Designing a nanobody against a DUF2218 protein

A lysine projects from one helix of the target, a DUF2218 domain-containing protein from Donghicola, offering a binder both a charged tip and a long hydrocarbon stem. Around it lie more basic side chains, two phenylalanines and a loop bearing an aspartate and a valine. All structures and binding changes described here are computed predictions, unconfirmed by measurement.

Target sequence: MKTFTIFRTDNASRYLQQLCKHFQHKTEVVFTATEGRCVFDVATAQMIAGDDLLKVTIEAEDAAGLERGQNVIWKHLERFAFRESLPAPDWQIV

Starting nanobody: QVQLQESGGGLVQAGGSLRLSCAASGRIDSDYVMGWFRQAPGKEREFVATVDWDYGSTVYADFVKGRFTLSRDNAKNMVYLQMNSLKPEDTAVYYCGAIDALNPKLASNKDNYWGQGTQVTVSS

In silico complex, binder last:
């Protein structure tokens, strides 16, 4: 099962790196300034940062893992993006 | 540094209802979800329902099928599991847990937090 969302922000690379740095202490993470991948037990998160957008893709084998990946990534991103009010994500099926 | 205390377990006939309560003390880190897990004799502890403490979104195991409702009261630091239409196969010790949201295979890890459990027994 695979979903994605796009956040409109000029700070996409900063948020990508903050997310990846946070999770690298817990799991396998590979990232650059513009691409990131975090492999968790229940889901895999992939991120692509452009100049004005951050694309986040969550992949999981079941609905429970998918929803956890979505919620935990959003919860951390919302906290990192405290200077702006990002709208709650609208996850789209791939 | 979080402590969890369950209550509300007991004996109930099939088709009946119970409401489990969990009081949390201390801070729950944003890497954790809170909720209910259960363990029947001779089986591994399994996920029942979790809630994201900050956003209130809930995830239920497939076997719940709308029979259980998880809720929270942030002011009282409480999580509740309303269990309806109970079946004998729901018989288990129910644990309130704060567990790593994305890495449940690490659940046997000492970093997770569990209550002592409350017994739910559903008679036929």
């Amino acid at each position: 099962m695979k979903t994605f969302t796009i956040f409109r922000t000029d700070n996409a690379s900063r948020y990508l790196q903050q997310l990846c740095k946070h999770f690298q202490h817990k799991t396998e993470v590979v990232f650059t300034a513009t691409e990131g991948r975090c492999v968790f037990d229940v889901a895999t998160a992939q991120m692509i940062a452009g100049d004005d957008l951050l694309k986040v893709t969550i992949e999981a084998e079941d609905a429970a893992g998918l929803e956890r990946g979505q919620n935990v990534i959003w919860k951390h991103l919302e906290r990192f993006a405290f200077r702006e009010s990002l709208p709650a994500p609208d996850w789209q099926i791939v | 540094q979080v402590q969890l205390q369950e209550s509300g377990g007991g004996l109930v006939q099939a088709g009946g209802s119970l409401r489990l309560s969990c009081a949390a003390s201390g801070r729950i880190d944003s890497d954790y979800v809170m909720g209910w897990f259960r363990q029947a004799p001779g089986k591994e502890r399994e996920f029942v329902a979790t809630v994201d403490w900050d956003y209130g979104s809930t995830v239920y195991a497939d076997f719940v099928k709308g029979r259980f409702t998880l809720s929270r009261d942030n002011a009282k630091n409480m999580v509740y599991l309303q269990m309806n239409s109970l079946k004998p196969e729901d018989t288990a010790v129910y644990y309130c847990g704060a567990i790593d949201a994305l890495n449940p295979k690490l659940a046997s890890n000492k970093d997770n937090y569990w209550g002592q459990g409350t017994q739910v027994t559903v008679s036929s």

Residues are numbered sequentially along each chain, not by an antibody scheme. That lysine, target Lys75, initially meets the binder's Ser30 in CDR1 and its Asp52 and Tyr55 in CDR2. CDR3 runs along the target loop from Phe40 to Val42, while binder Asp31 and Asp100 pair with target Lys26. Each mutant carries edits to the current lead, the best nanobody so far, beginning with this one.

1. After Val33Glu and Asn103Trp, the predicted affinity for the target is lower. In the lead, Val33 rests against target Arg68, and Asn103 hydrogen-bonds to the backbone of target Asp41. Tryptophan may be too bulky to replace that asparagine, but the mutant cannot be placed reliably, so the cause is uncertain.

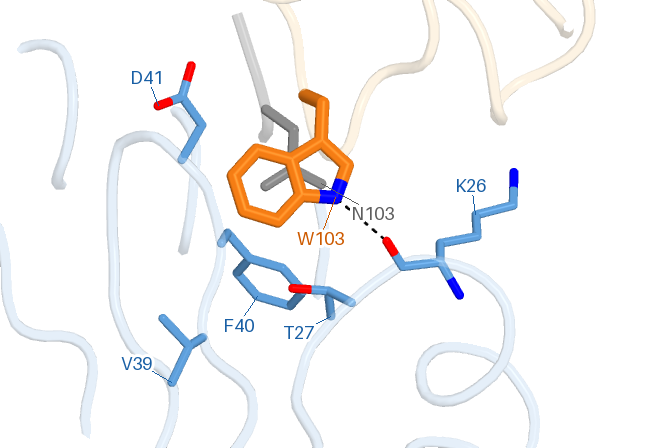
Asn103Trp is shown near target Lys26, Phe40 and Asp41, with the old side chain gray, the new one orange and target residues blue. In every panel, a dashed line is a polar contact in that particular model; the text goes by what most predictions agree on, which may be fewer bonds.

2. When Ser30His and Thr50Trp are modeled, the complex is destabilized. Ser30 hydrogen-bonds to target Lys75 and Arg79, whereas Thr50 only grazes target Arg68. Both edits put rings where small side chains stood. Crowding is plausible, though no dependable structure emerges to show it.

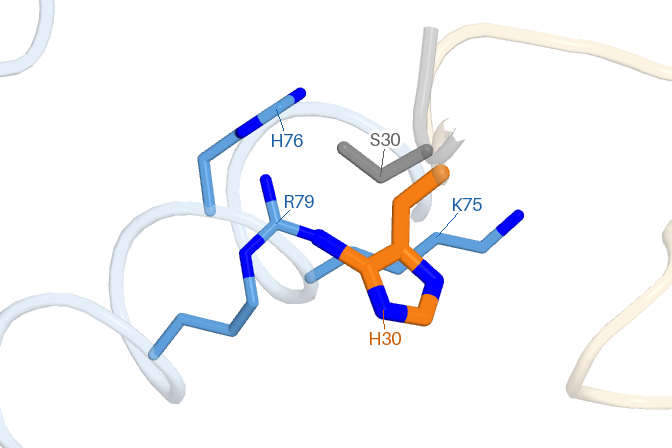
Ser30His is shown beside target Lys75, His76 and Arg79.

3. Once Tyr55His and Ser57Arg are made, the predicted interaction is undermined. The edits remove a tyrosine that lies against target Lys75 and bonds to target Glu78, and a serine that bonds to target Asn71. The new contacts are uncertain, but arginine may be unwelcome beside a helix already rich in positive charge.

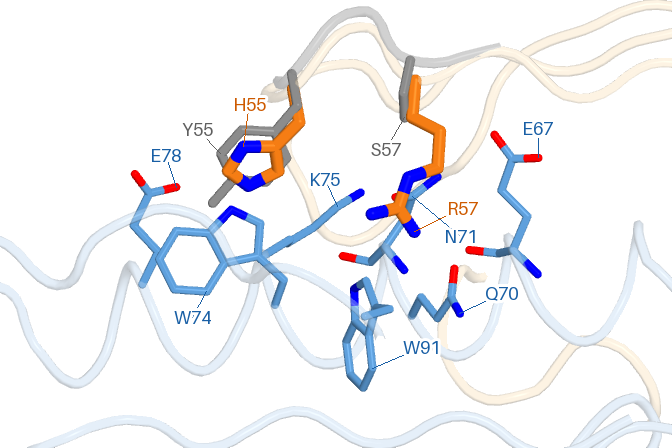
Tyr55His and Ser57Arg are laid onto the earlier pose near target Glu67, Asn71, Lys75 and Glu78.

4. The computed outcome of Thr50Ser and Val59Tyr is essentially no change in engagement. Ser50 hydrogen-bonds to target Arg68, and Tyr59 keeps valine's contact with target Ala64 while also reaching the target's Val42 and Gly65. The added contacts bring no evident benefit, and the starting design remains the lead.

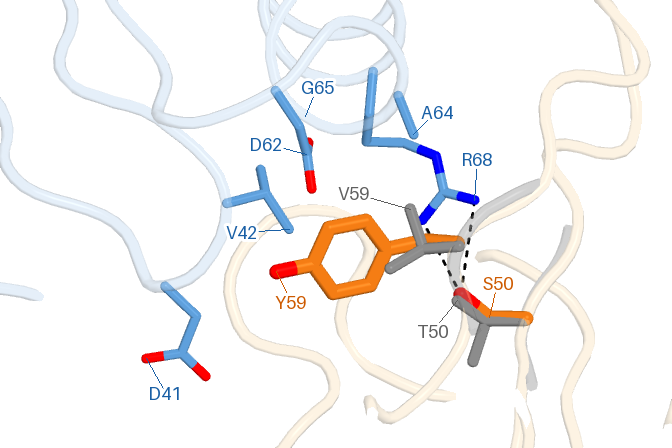
Val59Tyr and Thr50Ser are shown near target Val42, Ala64 and Arg68, with the old binder laid onto the new pose.

5. After Ser30Ile and Pro104Tyr, the predicted affinity is much higher. Ile30 trades serine's hydrogen bonds for packing against target Lys75, His76 and Arg79. Tyr104 retains proline's contact with target Val42 and adds target Arg68. Covering the stems of these basic residues may explain the gain, which comes although binder Asp31 loses its salt bridge to target Lys26. Neither edit can be credited alone, and both pass into the new lead.

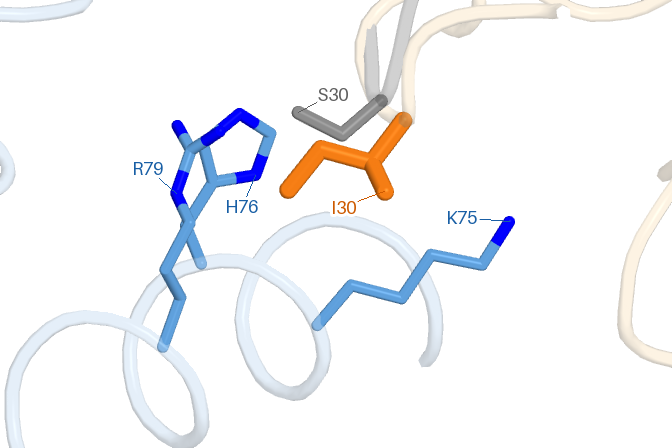
Ser30Ile is shown with target Lys75, His76 and Arg79.

6. When Asp52Asn and Tyr104Asp are modeled, the complex is greatly destabilized. The first edit removes the charge that pairs with target Lys75. The second replaces a ring lying on target Val42 and Arg68 with a carboxylate near the acidic target Asp41. Either could be costly, and the mutant has no trustworthy placement.

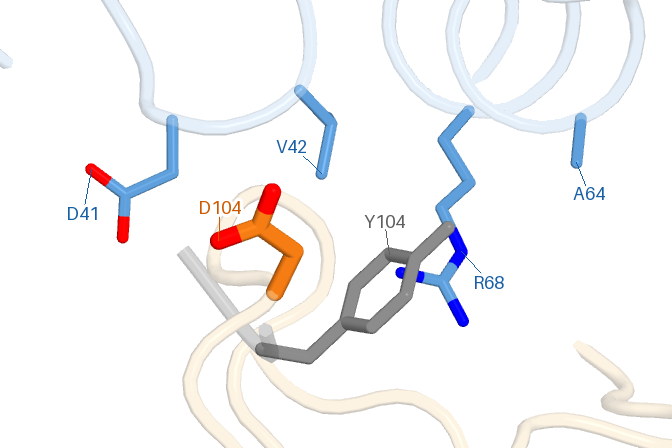
Tyr104Asp is shown among target Asp41, Val42, Ala64 and Arg68.

7. Once Asp54Gln and Ser57Glu are made, the predicted interaction is severely undermined. In the current lead Asp54 forms a salt bridge with target Lys75, but Gln54 finds no lasting partner. Glu57 bonds to target Asn71, replacing serine's backbone hydrogen bond to target Arg68. The lost charge pair is a likely cost, though the longer side chain at 57 may contribute.

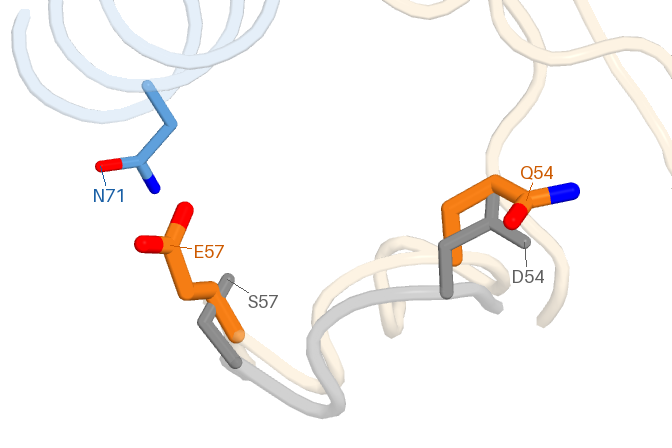
Ser57Glu and Asp54Gln are shown with target Asn71, the old binder laid onto the new pose.

8. The computed outcome of Ile30Ser and Lys105Tyr is a large loss of engagement. Serine gives up the hydrocarbon that Ile30 lays against the target helix. Tyrosine cannot reproduce the salt bridge from Lys105 to target Asp62. Both losses may matter, but the resulting arrangement is too uncertain to interpret.

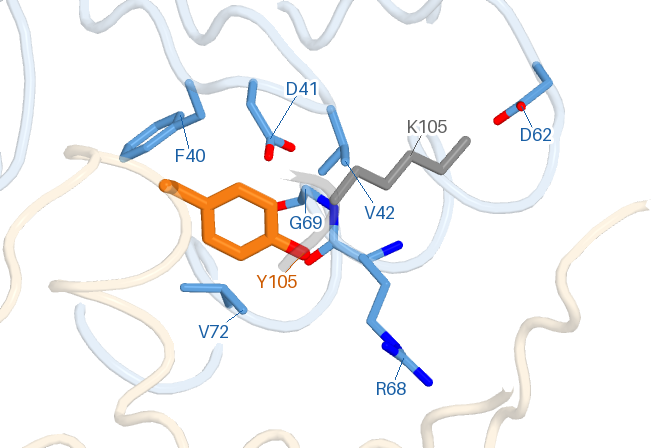
Lys105Tyr is laid onto the earlier pose near target Asp41, Val42 and Asp62.

9. After Thr58Ile and Asn103Arg, the predicted affinity is much lower. Thr58 scarcely reaches target Arg68, while Asn103 bonds to the backbone of target Asp41. As in the first mutant, a large residue at 103 accompanies an ill-defined complex. This suggests limited room there, although a second edit clouds each case.

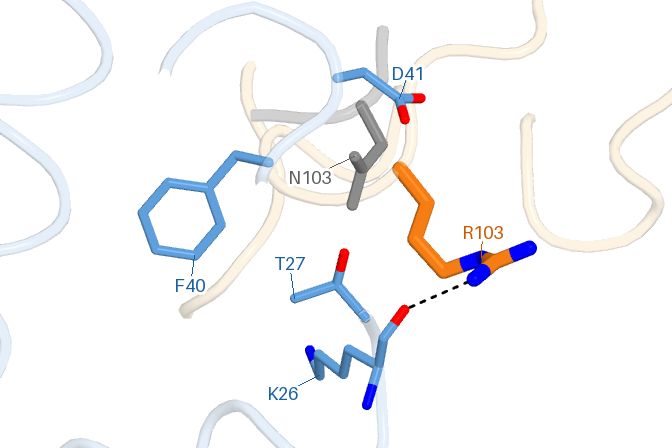
Asn103Arg is shown near target Lys26, Thr27, Phe40 and Asp41.

10. When Tyr104Trp and Lys105Arg are modeled, the stability of the complex is about the same. Trp104 covers target Val42 and Arg68 as tyrosine does, and adds target Ala64. Arg105 keeps the salt bridge to target Asp62 but loses the backbone hydrogen bond to target Asp41. Similar chemistry seems to do similar work, and neither edit is carried forward.

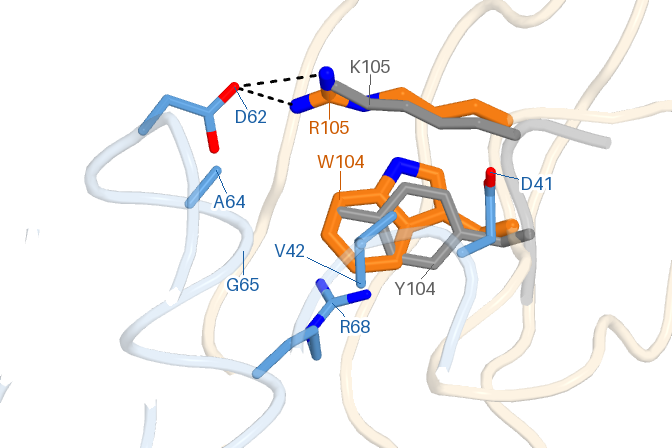
Tyr104Trp and Lys105Arg are shown with target Val42, Asp62, Ala64 and Arg68.

11. Once Val51Ile and Asp100Ser are made, the predicted interaction is weakened. Val51 only brushes target Arg68, whereas Asp100 forms a salt bridge with target Lys26, and neither replacement holds a steady contact. Losing the charge is the likelier cause, even though binder Asp31 regains its own bridge to that lysine.

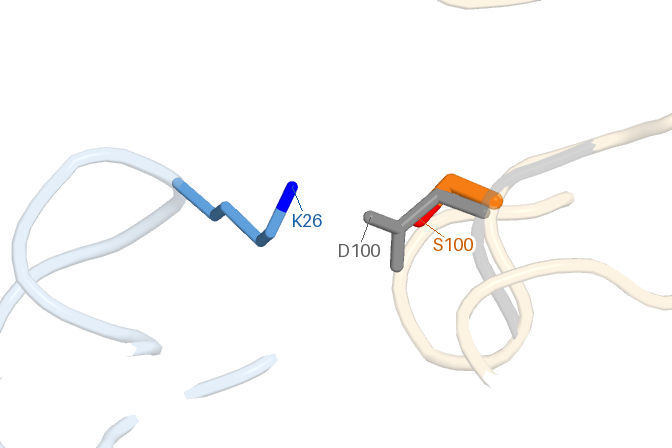
Asp100Ser is shown beside target Lys26.

12. The computed outcome of Ser57Asp and Leu102Val is improved engagement. Asp57 keeps the backbone hydrogen bond to target Arg68, adds a salt bridge to it and bonds to target Asn71, despite the like charge of target Glu67 nearby. Val102 gives up leucine's contacts with target Val42, Arg68 and Val72 and sits against target Phe23, Lys26 and Phe40. Binder Asn103 shifts its hydrogen bond to the backbone of target Lys26. The new charge pair, the reseated CDR3 or both may be responsible, and this mutant becomes the current lead.

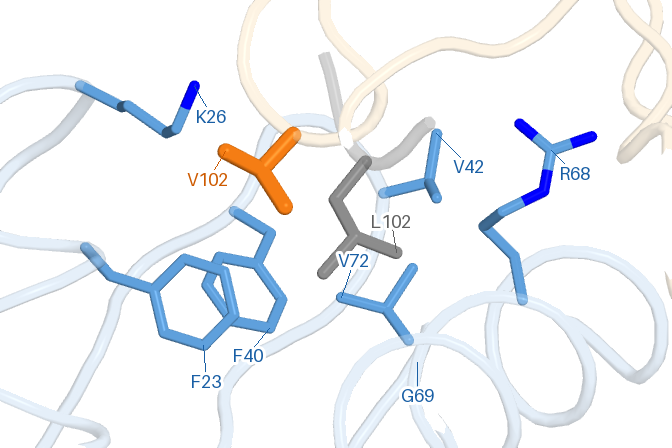
Leu102Val is shown among target Phe23, Lys26, Phe40, Val42 and Val72.

13. After Ile30Ser and Asp57Ser, the predicted affinity is much lower. Ser30 offers a hydrogen bond to target Arg79 in place of isoleucine's broad packing. Ser57 preserves the hydrogen bonds to target Arg68 and Asn71 but cannot form the salt bridge. Hydrogen bonds apparently do not make up for the combined loss of nonpolar surface and charge.

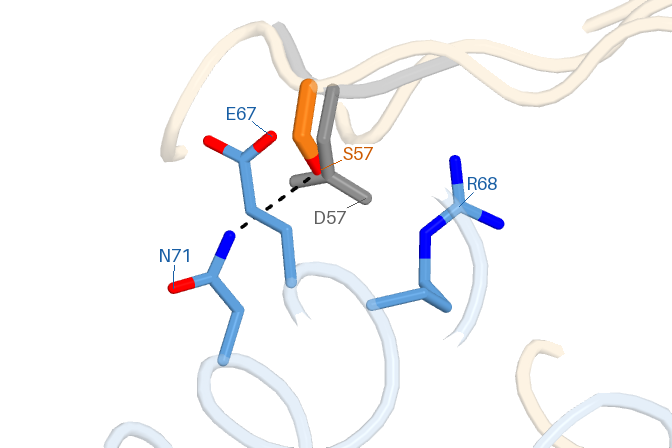
Asp57Ser is shown with target Glu67, Arg68 and Asn71.

14. When Asp29Thr and Asp57Asn are modeled, the complex is destabilized. Thr29 loses only a glancing contact with target Arg79. Asn57 leans on target Asn71 without aspartate's salt bridge or hydrogen bonds. Because asparagine is nearly the same size as aspartate, the result points toward a role for charge at 57, although the edit at 29 also removes an acid.

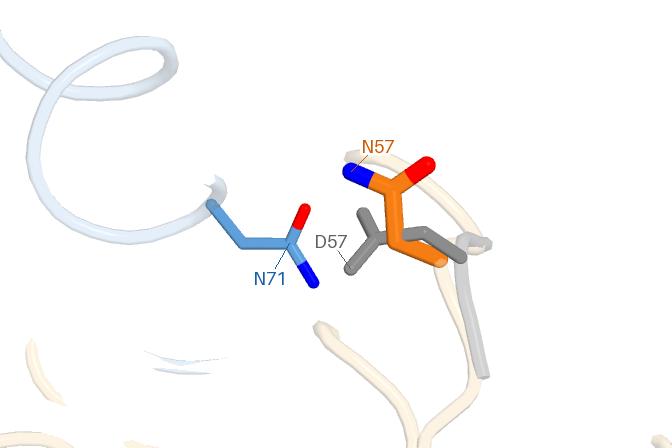
Asp57Asn is shown beside target Asn71, with the old binder laid onto the new pose.

15. Once Ile28Thr and Leu106Ser are made, the predicted interaction stays much as in the current lead. Neither position holds the target steadily before or after, which probably explains why polar replacements are tolerated. A few neighboring contacts shift, and the lead is retained.

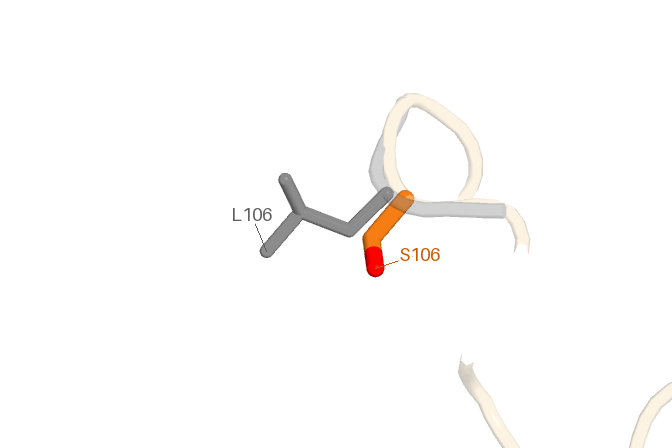
Leu106Ser is shown with no target residue close enough to be drawn.

16. The computed outcome of Tyr32Glu and Thr58Trp is a large loss of engagement. Both original residues lie at the fringe of the interface, and neither replacement makes a lasting contact, so direct contacts do not explain the result. Elsewhere, binder Asp54 loses its salt bridge to target Lys75, and binder Thr50 its backbone hydrogen bond to target Arg68. The edits may disturb how the loops are held.

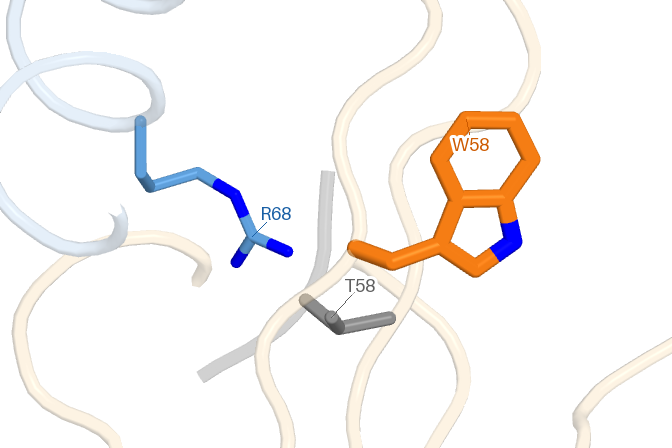
Thr58Trp is shown near target Arg68.

17. After Thr50Glu and Val51Thr, the predicted affinity is much lower. In this lead Thr50 hydrogen-bonds to target Arg68, which Val51 hardly reaches. Glutamate might seem a natural partner for arginine, yet no convincing complex results. It may fit poorly here, or a polar residue at 51 may unsettle the base of CDR2.

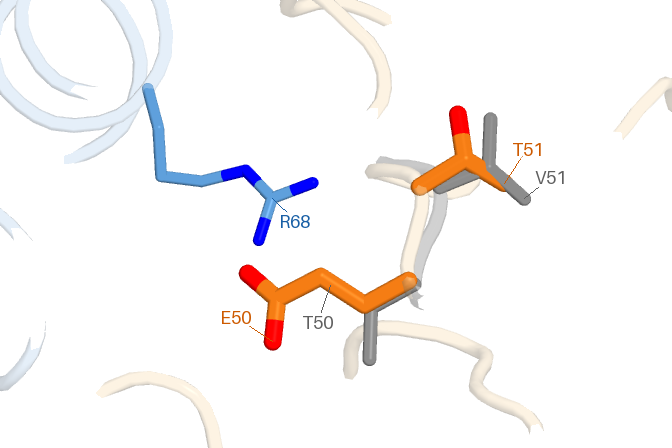
Thr50Glu and Val51Thr are laid onto the earlier pose beside target Arg68.

18. When Tyr104Ile and Lys105Arg are modeled, the complex is stabilized. Tyr104 has lacked its contact with target Val42 since mutant 12, and Ile104 restores it while keeping the backbone hydrogen bond to target Asp41. Arg105 exchanges lysine's packing against that aspartate for a further hydrogen bond to its backbone. Arg105 also appears in mutant 10 without a gain, but its neighbors differ there, so the credit cannot be divided. Both edits enter the current lead.

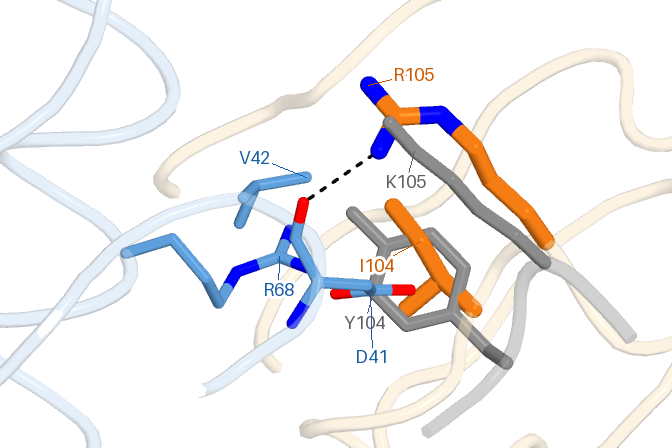
Tyr104Ile and Lys105Arg are shown with target Asp41, Val42 and Arg68.

19. Once Asp57Ser and Val102Leu are made, the predicted interaction is severely undermined. Ser57 loses aspartate's polar network and merely skims target Asn71. Leu102 keeps valine's contacts and adds target Val72, but binder Val33 parts from target Arg68 and binder Asp100 loses its bridge to target Lys26. This reversal supports the pair introduced in mutant 12, again without separating its members.

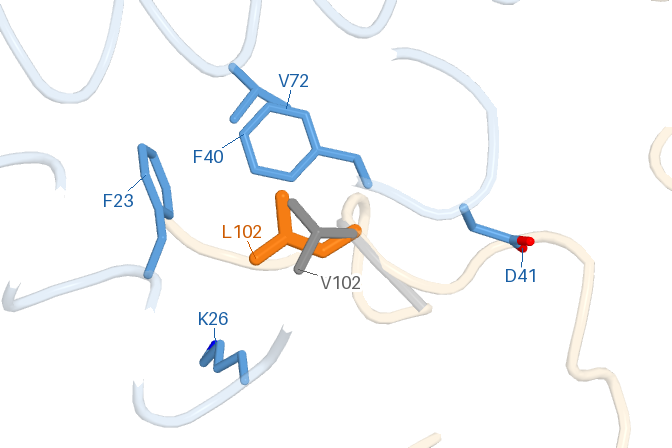
Val102Leu is shown among target Phe23, Lys26, Phe40, Asp41 and Val72.

The best design overall is mutant 18, which differs from the start by Ser30Ile, Ser57Asp, Leu102Val, Pro104Ile and Lys105Arg. It is predicted to bind far better than the starting nanobody, and its interface is modeled with confidence.

Final nanobody: QVQLQESGGGLVQAGGSLRLSCAASGRIDIDYVMGWFRQAPGKEREFVATVDWDYGDTVYADFVKGRFTLSRDNAKNMVYLQMNSLKPEDTAVYYCGAIDAVNIRLASNKDNYWGQGTQVTVSS

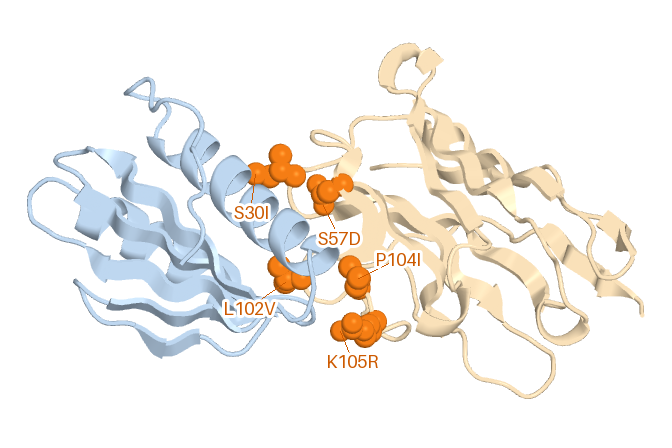
The whole final complex is shown with the target pale blue, the binder pale orange and the side chains that differ from the start as orange spheres.

The predictions favor a binder that meets this target's basic residues with both acids and nonpolar surface, though paired edits make each positional preference an inference. In CDR1, they favor isoleucine at 30, lying across target Lys75, His76 and Arg79. In CDR2, they favor aspartates at 52 and 54 for target Lys75, tyrosine at 55 against the same helix, and a small hydroxyl residue at 50 with aspartate at 57 for target Arg68. In CDR3, they favor aspartate at 100 for target Lys26, valine at 102 against target Phe23 and Phe40, and asparagine at 103. Isoleucine at 104 covers target Val42 and, with arginine at 105, hydrogen-bonds through the backbone to target Asp41.

The predictions disfavor neutralizing those aspartates, returning 30 or 57 to serine, placing an acid at 50 or 104, and adding bulk at 50, 58 or 103. Extra contacts alone are a poor guide: the salt bridge from binder Asp31 to target Lys26 reappears in several mutants that are predicted to bind less well.